How does a protein grip a surface where greasy side chains lie among charged ones? This site on mouse StAR-related lipid transfer protein 4 (Stard4) mixes hydrophobic residues from a helix and neighbouring strands with several glutamates. Covering the former is generally favourable, while taking water from the latter has a price. Our binder is a nanobody.

Target sequence: ASISTKLQNTLIQYHSIKEDEWRVAKKVKDVTVWRKPSEEFNGYLYKAQGVMDDVVNNVIDHIRPGPWRLDWDRLMTSLDVLEHFEENCCVMRYTTAGQLLNIISPREFVDFSYTVGYEEGLLSCGVSVEWSETRPEFVRGYNHPCGWFCVPLKDSPSQSLLTGYIQTDLRGMIPQSAVDTAMASTLANFYSDLRKGLR

Starting nanobody: QVQLVESGGGLVQAGGSLRLSCAASGFLFKNYAMGWYRQAPGKQRELVAAITNSGSTTYGDSVKGRFTISRGNAKNTVYLQMNSLSVEDTAVYYCAQGFTFPWGSTYWVYFQYWGQGTQVTVSS

The two are predicted to dock like this:
Amino acid sequence: ASISTKLQNTLIQYHSIKEDEWRVAKKVKDVTVWRKPSEEFNGYLYKAQGVMDDVVNNVIDHIRPGPWRLDWDRLMTSLDVLEHFEENCCVMRYTTAGQLLNIISPREFVDFSYTVGYEEGLLSCGVSVEWSETRPEFVRGYNHPCGWFCVPLKDSPSQSLLTGYIQTDLRGMIPQSAVDTAMASTLANFYSDLRKGLR
Amino acid sequence: QVQLVESGGGLVQAGGSLRLSCAASGFLFKNYAMGWYRQAPGKQRELVAAITNSGSTTYGDSVKGRFTISRGNAKNTVYLQMNSLSVEDTAVYYCAQGFTFPWGSTYWVYFQYWGQGTQVTVSS
Repeated sequence: ASISTKLQNTLIQYHSIKEDEWRVAKKVKDVTVWRKPSEEFNGYLYKAQGVMDDVVNNVIDHIRPGPWRLDWDRLMTSLDVLEHFEENCCVMRYTTAGQLLNIISPREFVDFSYTVGYEEGLLSCGVSVEWSETRPEFVRGYNHPCGWFCVPLKDSPSQSLLTGYIQTDLRGMIPQSAVDTAMASTLANFYSDLRKGLR
Repeated sequence: QVQLVESGGGLVQAGGSLRLSCAASGFLFKNYAMGWYRQAPGKQRELVAAITNSGSTTYGDSVKGRFTISRGNAKNTVYLQMNSLSVEDTAVYYCAQGFTFPWGSTYWVYFQYWGQGTQVTVSS
């Protein structure tokens, strides 16, 4: 089976996890962030959900690897598409800024990215892969299977519901409370930053 | 576009040797896992050998000690040295390219792309 199929099926499985398995980690306005223990690593799988004031295709085009991501995502400091395989999948390398007064130093990730149809919308998902080149100014992190579901709102077709599943191993020696704070805040800020980028 | 082109197949007598090559293009070769699969008539495709981007190797049980996989990153080429061939080695041999996932003491290799294959026929 291909990595694309396995990745897609894993994200669909996460999207089916029952509500009572999740614990609320943070609420900011109309964005809720939940978490549960990850089955992939010693850490948490985070879920976030909120409404975007745009159609599915444009929301996902701003999330998937592409020209718009660095314009709005204040955490992301660089993004390079290292390999194009097909129009909807690639290997990308991106970096993130230091967080919490650099208690979390800048990270880099090398991810396989895949975008595919899901119901009346789209799923953009990814997972980190082994990559031989490293850079000393970054700690290499690892994203376990992750992704964003975006579907139209039934009663408001100019809007969409954006649901994300994120489980990131930041690596290094970081206090757990700092990891928990950074992950929940990053997801809430993602929505507010994306909303500003879509205006 | 990923391209994998196998060469070096042919007819060989039992006990002989062949060296297969796979020229790769369309991707940053040194960052990927490479491998060889084979398929004999009427049988399912089976892994012959795999080599990770870091150089670690794995072999199918039926070829251990007789076959050696290697890679030349400067030439974007993966090789399969096949020694002590027997009739049971007759198959189409496919070059494969894929990903290695980082994981503590265990990792997974997933092959995504295959070549057209090269025929190896071992006569008695």

Structures and outcomes alike are computed: a prediction, not an assay, settles each comparison. Numbering runs sequentially along each chain, without an antibody scheme. Each mutant makes one replacement in the template, the best design so far.

Problem: Gln112, in the binder's CDR3 loop, only grazes target Ile3. What happens when Gln112Glu turns its amide into an acid?

Solution: The mutant ranks lower, and Gln112 stays. Its placement on the target is too uncertain for contacts to be read. Added negative charge may be unwelcome at a glutamate-rich site, but that is conjecture.

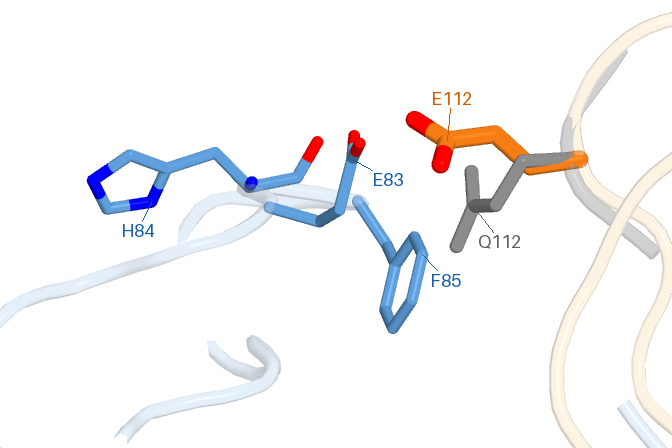
Gln112Glu near target Glu83, His84 and Phe85, with the old binder laid onto the new pose, the old side chain gray, the new one orange and target residues blue. In every panel, a dashed line is a polar contact in that particular model; the description keeps to bonds found in a majority of the models.

Problem: Gln97, at the base of CDR3, makes no consistent contact with the target. Does trimming it with Gln97Ala matter?

Solution: The replacement is expected to reduce affinity and is dropped. Alanine makes no lasting contact either, but the loop's contacts shift: binder Phe99, for example, trades target Val129 for Trp131. A longer side chain here may help position CDR3.

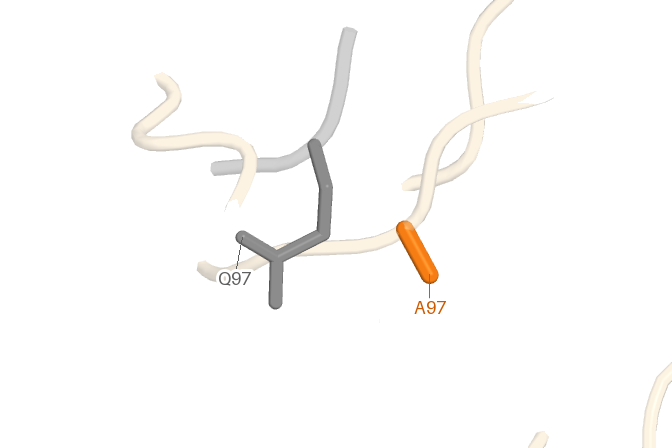
Gln97Ala, with no target residue close enough to draw.

Problem: Take the same Gln97, still without a steady partner. What follows from Gln97Arg, which adds length and positive charge?

Solution: This mutant ranks far higher and becomes the template. Arg97 forms a salt bridge with target Glu83, while binder Phe99 gains contact with target Glu83 and Trp131, and binder Trp103 with target Ile3. Arginine probably succeeds by reaching and compensating a charge that neither glutamine nor alanine can offset.

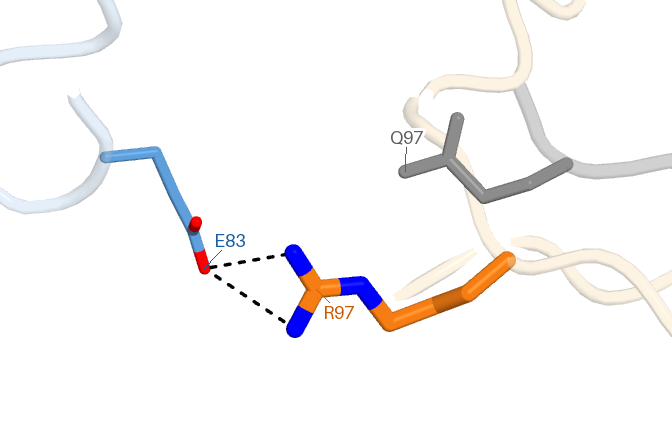
Gln97Arg with target Glu83.

Problem: Tyr32 in CDR1 hydrogen-bonds to target Glu83 and rests against Trp131. How does the aliphatic replacement Tyr32Ile fare?

Solution: It is predicted to bind far more weakly, so tyrosine remains. Ile32 cannot make the hydrogen bond and scarcely reaches Trp131. New contacts appear elsewhere but evidently do not compensate. Tyrosine's hydroxyl and ring may both matter, although removing them together cannot separate their contributions.

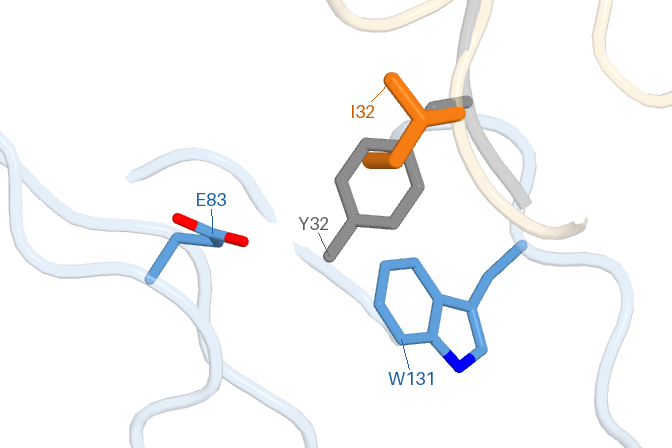
Tyr32Ile with target Glu83 and Trp131.

Problem: Trp108 in CDR3 lies against Lys6 of the target helix. What does the smaller, polar side chain of Trp108Gln do?

Solution: The ranking is essentially unchanged, and the template stands. Gln108 only brushes target Ile3 and Lys6, and a backbone hydrogen bond to target Tyr142 passes from binder Pro102 to Trp103. The large indole seems to offer little net benefit here.

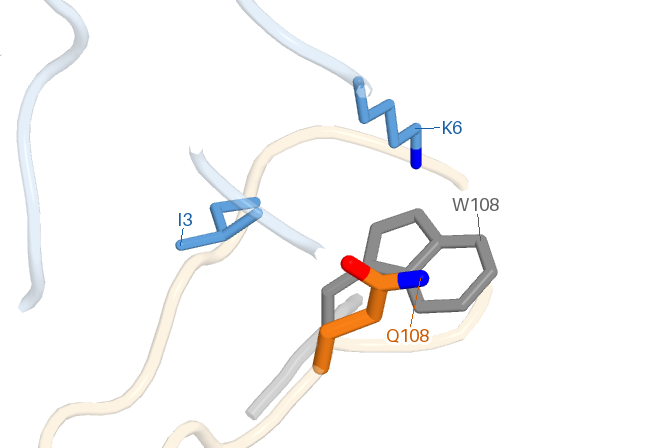
Trp108Gln with target Ile3 and Lys6.

Problem: Suppose that same tryptophan beside target Lys6 gives way to a single aromatic ring. Where does Trp108Phe rank?

Solution: It ranks higher, and Phe108 joins Arg97 in the template. The new ring also leans on Lys6, so the contacts do not explain the gain. Perhaps phenylalanine preserves packing that glutamine gives up while fitting more easily than tryptophan.

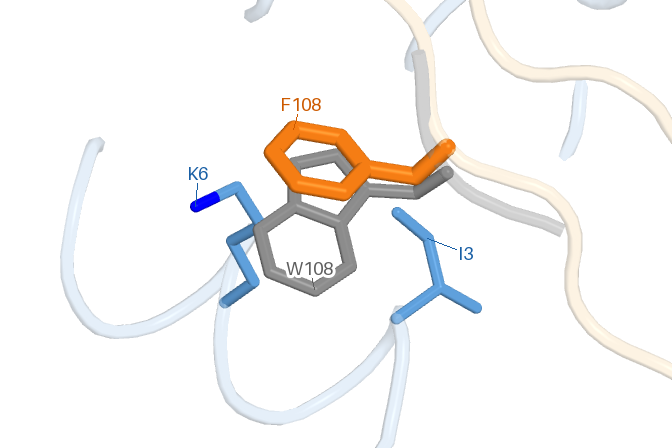
Trp108Phe with target Ile3 and Lys6.

Problem: In the template, Leu28 of CDR1 touches Glu133 in a target loop. What comes of placing an amide there with Leu28Asn?

Solution: Predicted affinity stays about level, and leucine is retained. Both Asn28 and binder Asn31 gain hydrogen bonds to Glu133, but binder Lys30 loses its packing there, and binder Pro102 loses contacts with target Glu130 and Tyr142. The changes may cancel, and hydrogen bonds that compete with water often earn little.

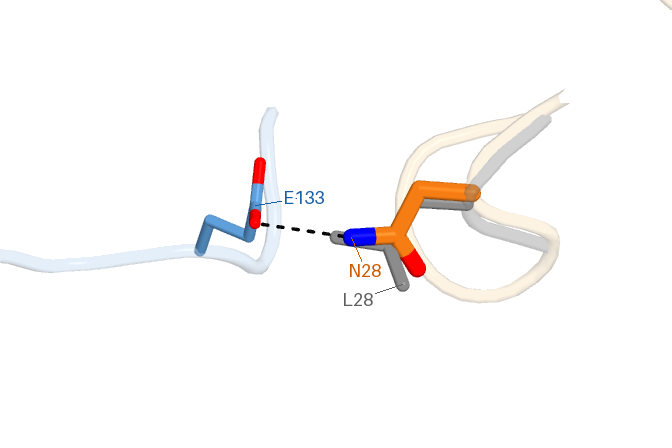
Leu28Asn with target Glu133.

Problem: What if Leu28, against target Glu133, is shortened but kept hydrophobic, as in Leu28Val?

Solution: This mutant ranks about the same as the template and is set aside. Val28 still touches Glu133, and binder Asn31 again gains a hydrogen bond to that glutamate. Leucine's extra carbon appears dispensable.

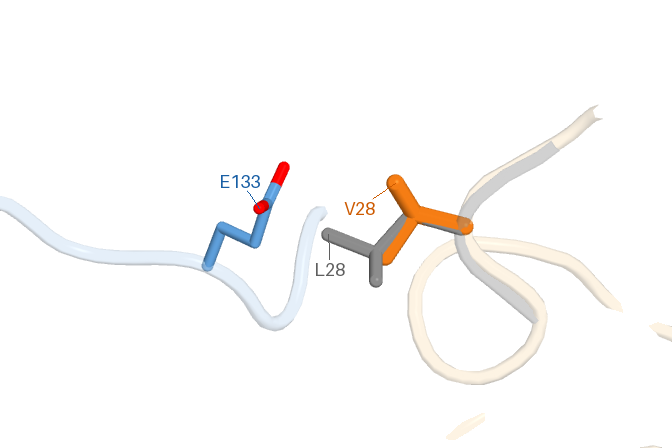
Leu28Val with target Glu133.

Problem: Thr100 in CDR3 sits against target Glu130, and their backbones share a hydrogen bond. How does Thr100Asn affect the pairing?

Solution: Weaker binding is predicted, so threonine stays. Asn100 keeps the backbone bond and even adds a hydrogen bond to Glu130, yet binder Pro102 loses its packing against target Val129 and Glu130. The branched threonine may hold the loop in a shape worth more than the added bond.

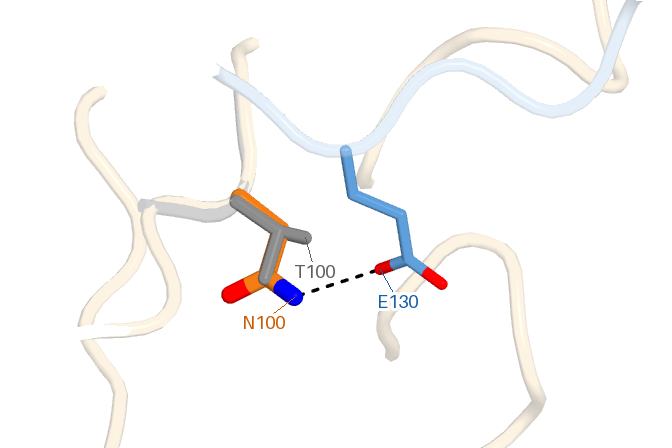
Thr100Asn with target Glu130.

Problem: Return to binder Leu28 and its contact with target Glu133. What do you expect of Leu28Thr, which has valine's shape but carries a hydroxyl?

Solution: It ranks slightly higher and is carried into the template. Thr28 touches Glu133, and binder Asn31 gains a hydrogen bond to it. Since Asn31 does so in the asparagine and valine mutants too, that bond cannot explain the edge. Being both branched and polar may suit this position a little better.

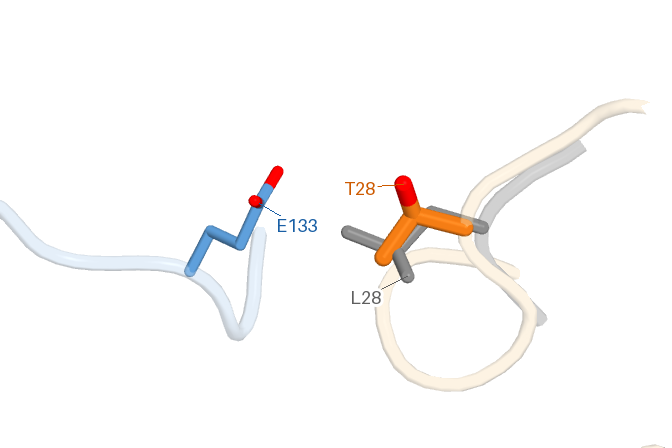
Leu28Thr with target Glu133.

Problem: Pro102 in CDR3 nestles against target Val129, Glu130 and Tyr142, and its backbone hydrogen-bonds to Tyr142. What is the effect of Pro102Tyr?

Solution: It is expected to reduce affinity, and proline is kept. Tyr102 preserves the Glu130 and Tyr142 contacts and adds a hydrogen bond to Glu130, but loses Val129. Proline's compact ring and restricted backbone probably fit this spot better.

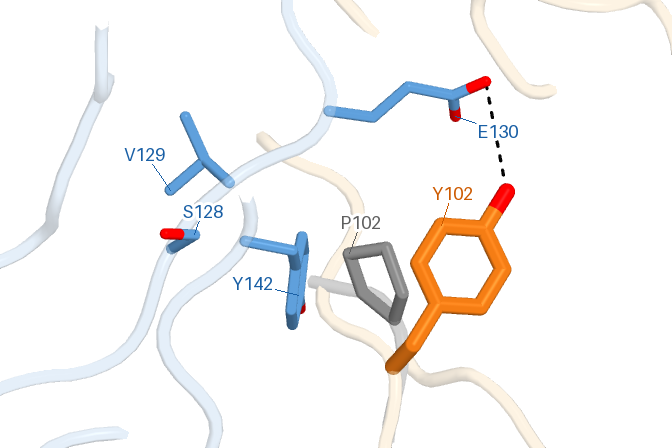
Pro102Tyr with target Ser128, Val129, Glu130 and Tyr142.

Problem: Phe99 in CDR3 contacts target Glu83, Phe85, Val91, Val129 and Trp131. How does another hydrophobic side chain compare, in Phe99Ile?

Solution: The mutant ranks lower, leaving Phe99 in place. Ile99 reaches the valines but misses Glu83 and the aromatic rings of Phe85 and Trp131. Spanning this patch seems to require a broad, flat side chain as well as a greasy one.

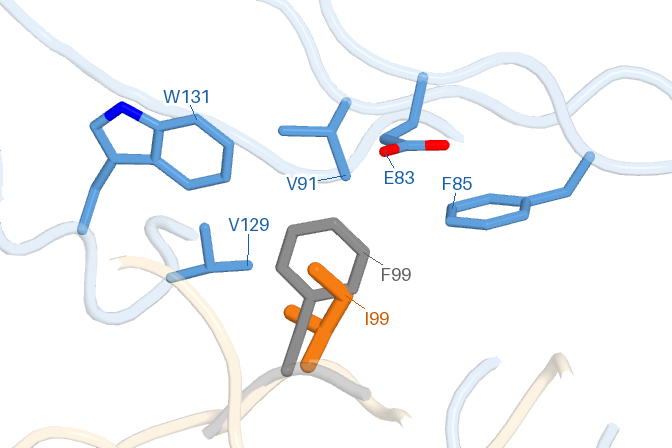
Phe99Ile with target Glu83, Phe85, Val91, Val129 and Trp131.

Problem: Consider binder Pro102 again, lodged against target Val129, Glu130 and Tyr142. What does the flexible, polar Pro102Gln bring?

Solution: This mutant is predicted to bind more weakly and is not adopted. Gln102 keeps the packing and backbone bond with Tyr142 but leaves Val129 and Glu130. Both tyrosine and glutamine lose Val129 and free the backbone, which suggests that proline contributes fit, rigidity or both.

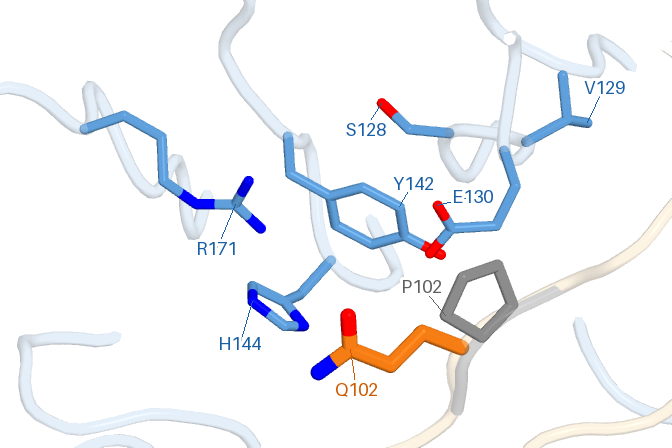
Pro102Gln with nearby target residues, including Val129, Glu130 and Tyr142.

Problem: Trp103 in CDR3 touches Ile3, Lys6, Leu7 and Thr10 on the target helix, along with target Val127 and Pro145. What happens with Trp103Ile?

Solution: A large drop in affinity is predicted, and the template keeps tryptophan. Ile103 loses those contacts and merely skims target Glu40 and Tyr142, while binder Gly104 loses its backbone hydrogen bond to Glu40. Isoleucine is probably too small to bridge helix and strand as the indole does.

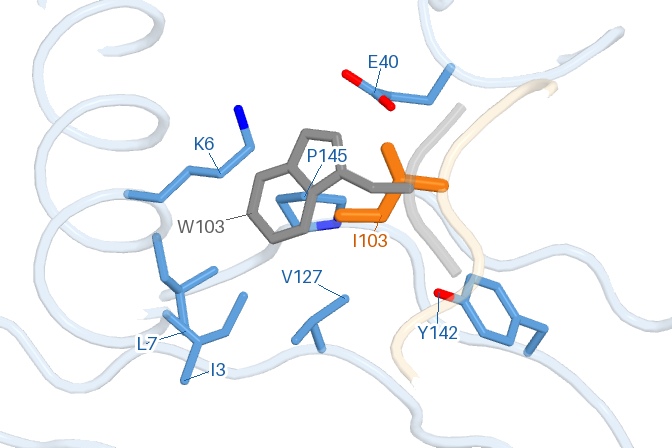
Trp103Ile with target Ile3, Lys6, Leu7, Glu40, Val127, Tyr142 and Pro145.

The best design of the series combines Leu28Thr, Gln97Arg and Trp108Phe. It ranks far higher than the starting nanobody, and its interface is predicted with confidence.

Final sequence: QVQLVESGGGLVQAGGSLRLSCAASGFTFKNYAMGWYRQAPGKQRELVAAITNSGSTTYGDSVKGRFTISRGNAKNTVYLQMNSLSVEDTAVYYCARGFTFPWGSTYFVYFQYWGQGTQVTVSS

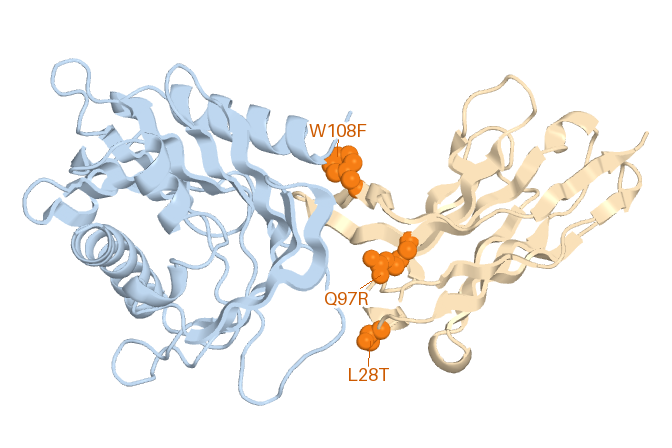
The final complex, with the target pale blue, the binder pale orange and the side chains from Leu28Thr, Gln97Arg and Trp108Phe as orange spheres.

What, then, does Stard4 want from a binder? The predictions favor partners for target Glu83: a salt bridge from Arg97 and a hydrogen bond from Tyr32. They favor large aromatics on the hydrophobic surface, with binder Phe99 spanning target Phe85 to Trp131, and binder Trp103 between the helix and target Val127. Along the target loop at Val129 and Glu130, they prefer the binder's compact Thr100 and Pro102.

Binder positions 108 and 28 are more forgiving, with phenylalanine preferred at the first and threonine narrowly at the second. The predictions argue against an acid at binder position 112, alanine at 97, and isoleucine in place of the aromatics at 32, 99 or 103. They also discourage trading close packing at 100 and 102 for an extra hydrogen bond.